# Designing a minibinder for a guanylate cyclase domain-containing protein

The target is a guanylate cyclase domain-containing protein from Alphaproteobacteria.

Target sequence: MSPNEIDRKIAVIFVADVVGYSKHMEKDENATFKAYGECETILNKLLKKYKGSIFNTAGDSVLAEFPSAVNAVECAVDFQHDLKKRNDDQKIKVKLEFRIGINMGDVVMKDGNLLG

Starting binder, the first baseline: QLTFDLPWVSIIVQDPDGNTITLFIGWTDDGKLRAVMYDPNTGTITDAEFPYDDSPKLREFLAEADEFFRRFLQ

Predicted structure:
Amino acid sequence: MSPNEIDRKIAVIFVADVVGYSKHMEKDENATFKAYGECETILNKLLKKYKGSIFNTAGDSVLAEFPSAVNAVECAVDFQHDLKKRNDDQKIKVKLEFRIGINMGDVVMKDGNLLG
Amino acid sequence: QLTFDLPWVSIIVQDPDGNTITLFIGWTDDGKLRAVMYDPNTGTITDAEFPYDDSPKLREFLAEADEFFRRFLQ
Repeated sequence: MSPNEIDRKIAVIFVADVVGYSKHMEKDENATFKAYGECETILNKLLKKYKGSIFNTAGDSVLAEFPSAVNAVECAVDFQHDLKKRNDDQKIKVKLEFRIGINMGDVVMKDGNLLG
Repeated sequence: QLTFDLPWVSIIVQDPDGNTITLFIGWTDDGKLRAVMYDPNTGTITDAEFPYDDSPKLREFLAEADEFFRRFLQ
């Protein structure tokens, strides 16, 4: 790779966050925090299964990078499926829903940081 | 006419010039997965359904889409 080539790669960025998280927290902060932890446990298992690597978490958001769109989409689909199963259980009080977006494109790597 | 029930997944593939391909995956009412992809360069729309529990078919579709996305980004 020549020194004049920018270090470019195709990145697959997975972003998951909770629909209406603040409203859930206002209603019952402790129950919401517990529910989020349960959902995060589900997501972490799926991230490991599909080789996703978390690079940032902020509030209710989880950001991960995947080696391919295949892995990212399969992870997202399984996560949404497992969440639906959780939320259909009558014992579950706080029913969190997630939005998942996946962005794929060229990125520029500088000093180990991802530049969009 | 792109309508999906929640939950859904969106995939956006963007080249350096800002051209995009968008793929949406969501559930149908009968519990299947529906994938809709729009390619503005050709004007084509791909619309396919898969059983959730038949992951080889979904994986095959995604593998072909991933190859297409990578060529789009070249």

Every structure and binding outcome described here is computed rather than measured.

## I12G and M37R

What happens when the binder takes on both I12G and M37R?

The design is predicted to bind far worse, with no reliable placement on the target. In the baseline, Ile12 of the binder's first strand makes backbone hydrogen bonds with target Ile102 and Met104, while Met37 in the third strand has no consistent contact. Flexible glycine may loosen the strand pairing, or arginine may disturb the fold.

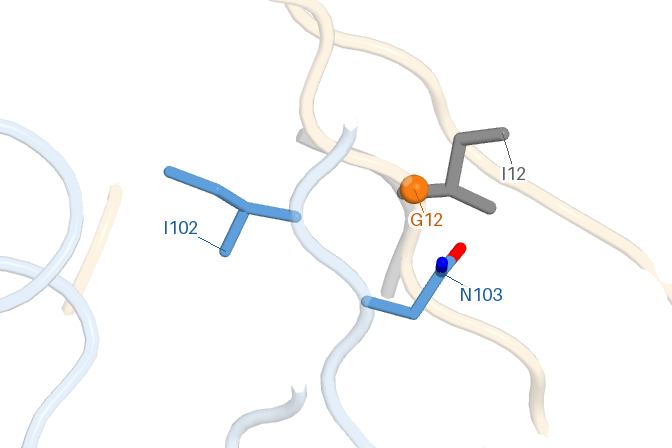
I12G near target Ile102 and Asn103, with the old side chain gray, the new one orange and target residues blue. These views use one predicted model apiece and draw its polar contacts as dashes; the text counts only contacts that most of the models share.

## P7Y and V13I

How does the binder fare with P7Y and V13I together?

The pair is expected to hurt greatly, leaving the binding mode uncertain. The binder's loop residue Pro7 only grazes target Gln80, and Val13 in its first strand rests against target Met104. Losing proline's rigidity or crowding Met104 could each be responsible.

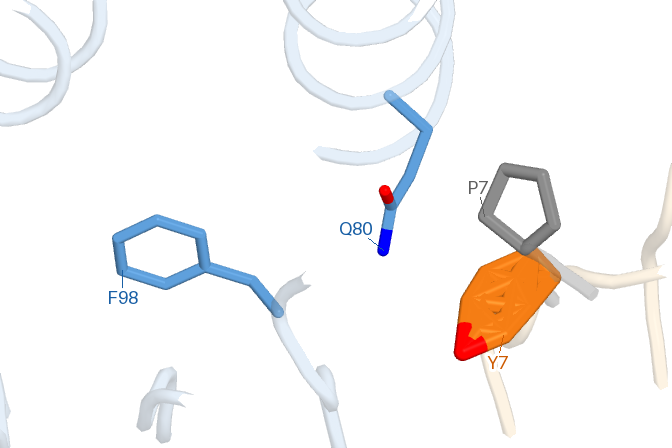
P7Y beside target Gln80 and Phe98.

## R70I

What does R70I do in the binder's helix?

Predicted binding is much worse, and no dependable complex emerges. The binder's Arg70 lies against target Met104, so a hydrophobic replacement might seem suitable. However, arginine's long, flexible chain can cover a nonpolar neighbor while keeping its charge in water. Isoleucine, shorter and branched near the backbone, probably cannot copy that arrangement.

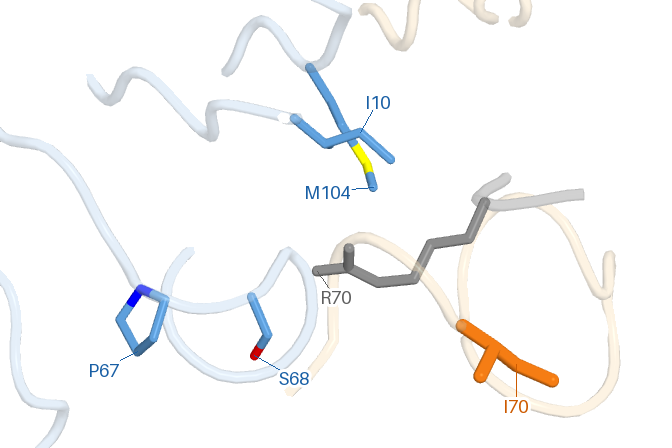
R70I, laid onto the baseline's pose, with target Ile10, Pro67, Ser68 and Met104.

## I12W and Q14L

What follows from placing I12W and Q14L in the first strand?

This design is predicted to bind far worse and finds no convincing orientation. Both original residues pair with the target through their backbones, Ile12 with target Ile102 and Met104, and Gln14 with Met104. Larger or greasier side chains add nothing to such bonds directly, and either might disturb the strand's fit.

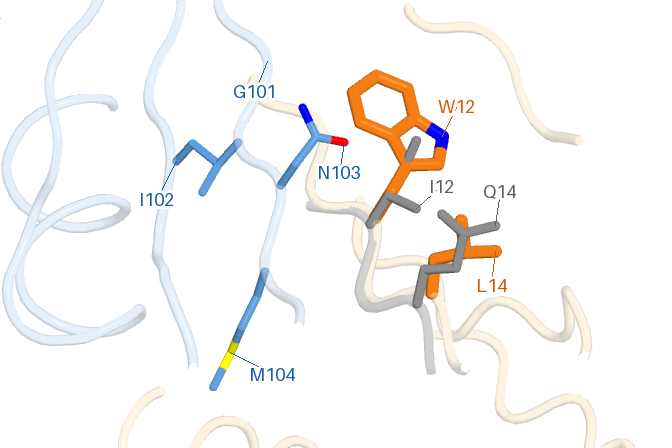
I12W and Q14L alongside target Gly101, Ile102, Asn103 and Met104.

## V9W and F69L

What is the effect of combining V9W with F69L?

Together they are expected to hurt severely, and the binder's position becomes unclear. Its first-strand Val9 sits against target Ala76, and its helix residue Phe69 against target Met104. Tryptophan may overfill the first site, or leucine may underfill the second.

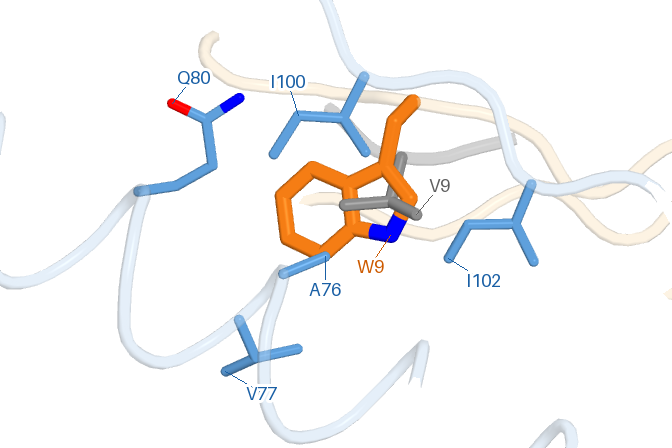
V9W among target Ala76, Val77, Gln80, Ile100 and Ile102.

## I11L

How does the isomer swap I11L affect the binder?

It is predicted to bind far better, and I11L joins the baseline. This first-strand position touches target Val73 and Ile102 both before and after, so the contacts alone do not explain the gain. Leucine branches farther from the backbone, which may suit the hydrophobic space between the target's helix and strand.

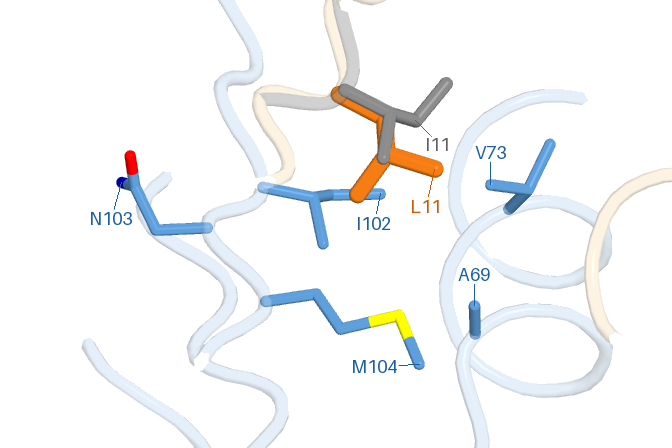
I11L with target Ala69, Val73, Ile102, Asn103 and Met104.

## L11V and L73R

Where do L11V and L73R take the design?

Predicted binding becomes far worse, with no trustworthy docked structure. The binder's Leu11 contacts target Val73 and Ile102, while Leu73 near the end of its helix covers target Ile10, Met104 and Gly105. Valine could leave a gap, and arginine brings charge to a nonpolar patch. Either could account for the loss.

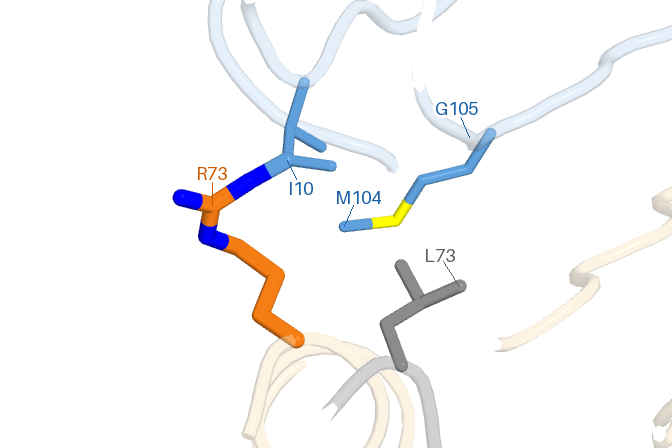
L73R next to target Ile10, Met104 and Gly105.

## W27F

What changes with W27F in the binder's second strand?

The design is predicted to bind about equally well, so the baseline keeps Trp27. Tryptophan leans on target His81, and phenylalanine preserves that contact while also meeting target Gln80. Either aromatic side chain seems adequate here.

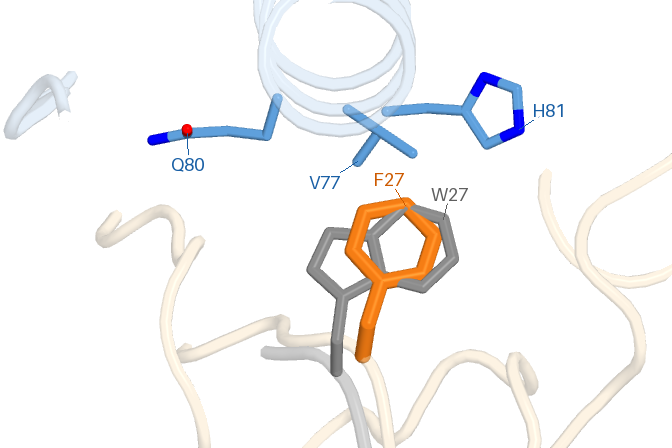
W27F facing target Val77, Gln80 and His81.

## L62K

How does the binder's helix respond to L62K?

The mutation is expected to hurt badly, and the complex can no longer be modelled with confidence. The binder's Leu62 nestles against target Val70 and Val73. Lysine probably fits poorly because these valines offer nothing to compensate for burying its charge.

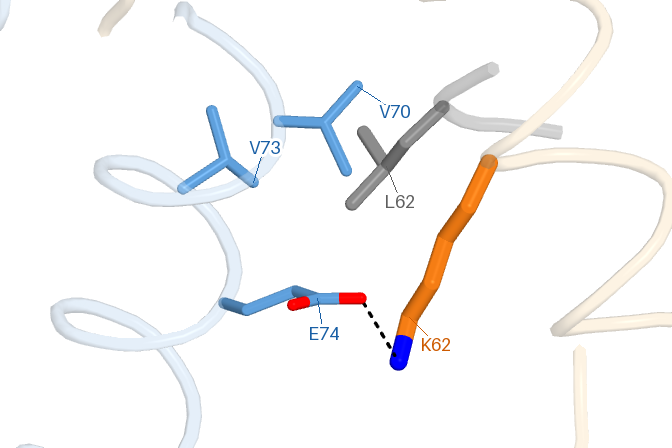
L62K near target Val70, Val73 and Glu74.

## S10Y

What comes of S10Y in the first strand?

The binder is predicted to bind worse. Its Ser10 forms backbone hydrogen bonds with target Ile100 and Ile102. Tyrosine retains these and adds packing against target Ile100 and Gly101, so the contacts do not explain the decline. Touching more of the target is no guarantee of a better design.

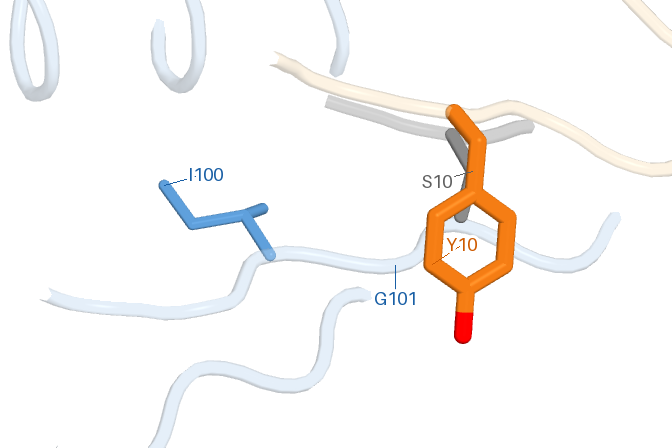
S10Y beside target Ile100 and Gly101.

## P7K

What does P7K do to the loop before the first strand?

It is expected to hurt a great deal. In the current baseline, the binder's Pro7 rests on target Gln80, whereas lysine makes no lasting contact. Proline also restricts the backbone, so its removal may loosen the approach to the pairing strand.

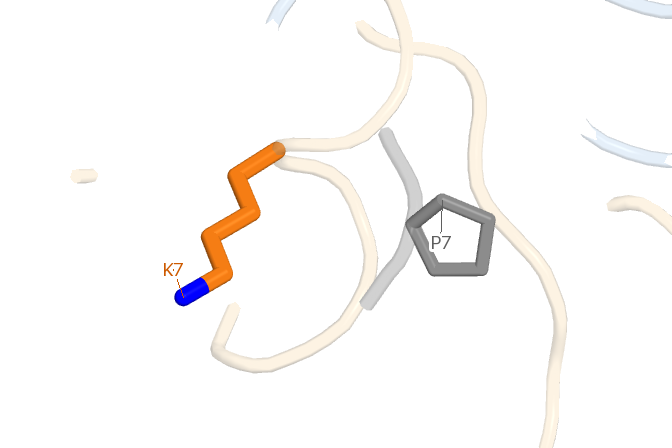
P7K, with the baseline binder laid onto the new pose and no target residue near enough to draw.

## P7A and I12V

How do P7A and I12V perform as a pair?

Binding is predicted to be worse. Alanine loses the proline's contact with target Gln80, while the binder's Val12 keeps the backbone bonds to target Ile102 and Met104. Every design lacking Pro7 so far has declined, which casts suspicion on P7A, though I12V may contribute.

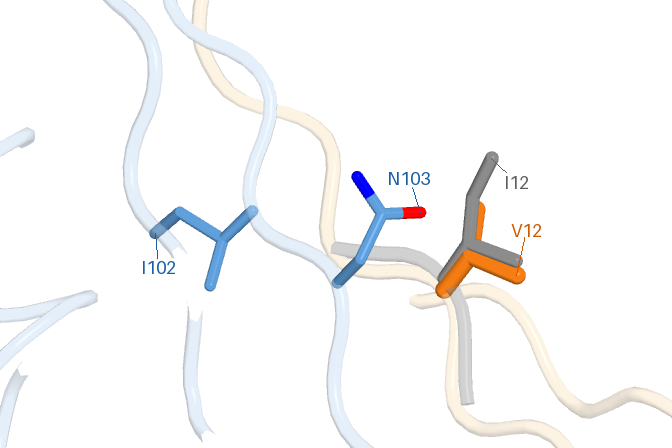
I12V near target Ile102 and Asn103.

## D66E

What results from lengthening a helix side chain with D66E?

The change is expected to help, and it enters the baseline alongside I11L. The binder's Asp66 touches only target Val70. Glu66 reaches target Ser68, Ala69 and Val70, and hydrogen-bonds to the backbone of the last two. These lie at the start of a target helix, where free backbone NH groups welcome a carboxylate. The extra methylene apparently provides the reach to cap that helix.

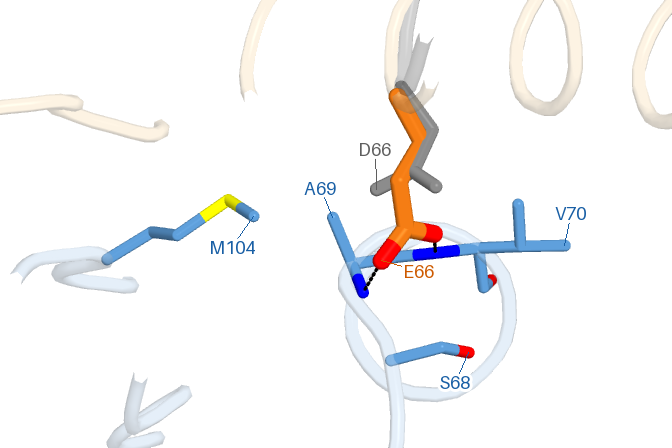
D66E with target Ser68, Ala69, Val70 and Met104.

## L73F

How does L73F play out near the end of the binder's helix?

Much worse binding is predicted. Phenylalanine keeps leucine's contacts with target Ile10, Met104 and Gly105 and adds target Asp106. Elsewhere, binder Pro16 loses Asp106, while binder Leu11 gains target Ala69 and binder Trp27 gains target Gln80. The rigid ring may shift the binder unfavorably, although the contacts do not account for so large a drop.

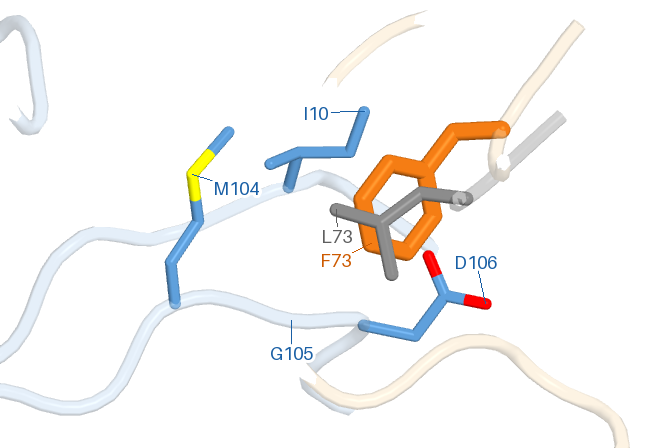
L73F against target Ile10, Met104, Gly105 and Asp106.

## L33M

What difference does L33M make in the third strand?

This design is predicted to bind worse. The binder's Leu33 sits against target Val77, which methionine only brushes. Binder Tyr52 also trades its hydrogen bond with target Asp78 for one with target His81. Branched leucine seems to fill this spot better than slender, flexible methionine.

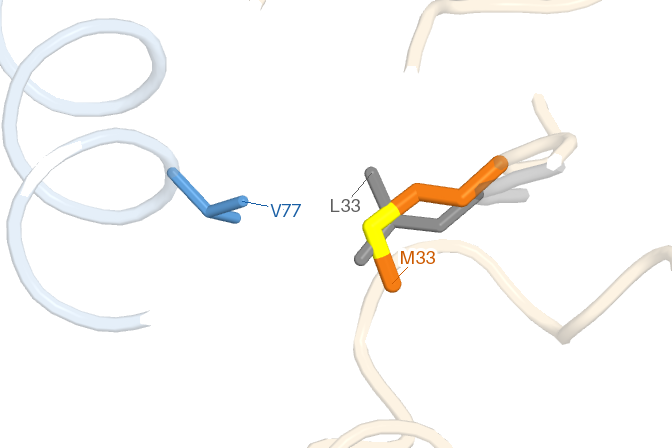
L33M beside target Val77.

## L6N and W8D

What happens with L6N in the loop and W8D in the first strand?

The pair is expected to help, and both mutations join the baseline. The binder's Leu6 hardly reaches target Glu97, and Asn6 has no regular partner. Asp8 keeps the hydrogen bond from Trp8's backbone to target Gln80, adds packing against it and forms a salt bridge with target Lys84.

Binder Trp27 also gains Lys84, and binder Phe69 gains target Ala69. Pro7 loses Gln80, suggesting that proline matters more for its shape than for that contact. The salt bridge is a plausible source of the gain, but neither mutation is tested alone.

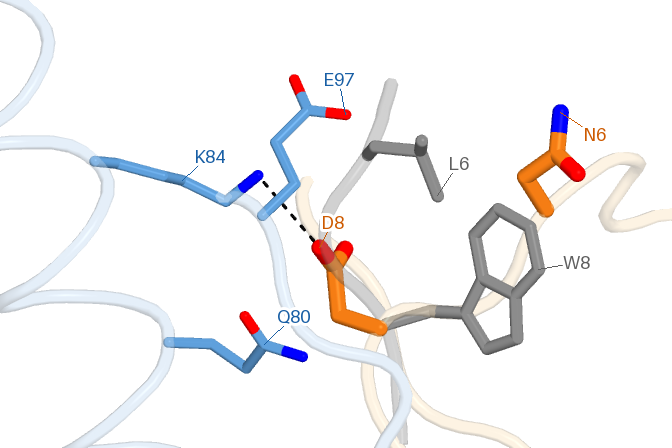
W8D and L6N with target Gln80, Lys84 and Glu97.

## I12G and F69M

How does the binder fare when I12G accompanies F69M?

It is predicted to bind worse. The binder's Gly12 keeps the backbone bonds to target Ile102 and Met104, while its Met69 retains Met104 but loses target Ala69. Binder Val13 and Gln14 both lose their hold on Met104, and binder Ile25 leaves target Val77, although binder Leu11 gains target Ala69 and Val73. The strand pairing appears to fray at one end, and either mutation could contribute.

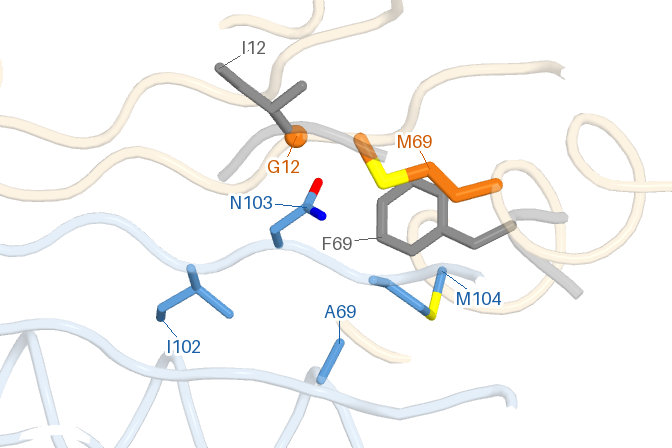
I12G and F69M with target Ala69, Ile102, Asn103 and Met104.

## I12G

What does I12G do by itself?

It is expected to hurt. The backbone bonds to target Ile102 and Met104 persist, but binder Phe69 loses target Ala69. Binder Leu11 picks up target Val73 and Asn103, and binder Arg59 picks up target Val70. Isoleucine favors strand geometry, so it probably steadies a backbone that glycine leaves loose. The decline is milder than with I12G and M37R together, but the baselines differ, so M37R cannot be assigned the difference.

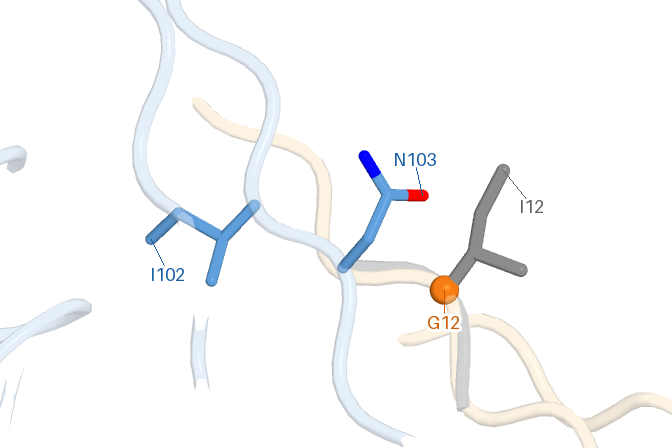
I12G next to target Ile102 and Asn103.

## What this target wants from a binder

The best design carries L6N, W8D, I11L and D66E. It is predicted to bind far better than the starting binder, with a confidently modelled interface.

Final sequence: QLTFDNPDVSLIVQDPDGNTITLFIGWTDDGKLRAVMYDPNTGTITDAEFPYDDSPKLREFLAEAEEFFRRFLQ

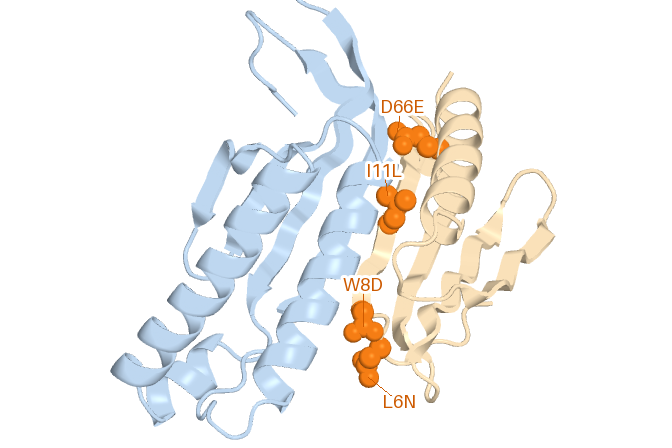
The final complex, with the target pale blue, the binder pale orange and the side chains that differ from the start as orange spheres.

The predictions favor a binder that extends the target's sheet, pairing binder Ser10, Ile12 and Gln14 with the backbone of target Ile100, Ile102 and Met104. They prefer serine to tyrosine at binder position 10, isoleucine to glycine at 12, and proline at 7.

Around that strand, they favor closely fitting hydrophobic side chains. Leucine is the preferred residue at binder positions 11, 33, 62 and 73, meeting target Ile102, Val77, the Val70 and Val73 pair, and Met104, respectively. Binder Val9 and Ile25 add cover on target Val77, while binder Val13, Phe69 and Arg70 surround target Met104. Either tested aromatic serves at binder position 27, against target His81.

At the rim, the favored design matches polar partners. Binder Glu66 caps the helix at target Ala69 and Val70, binder Asp8 and Arg59 form salt bridges with target Lys84 and Glu74, and binder Tyr52 hydrogen-bonds to target Asp78.

The predictions argue against burying charge at binder position 62, replacing Arg70 with a short branched residue, loosening the pairing strand, and adding rings at positions 10 or 73 merely to gain contact.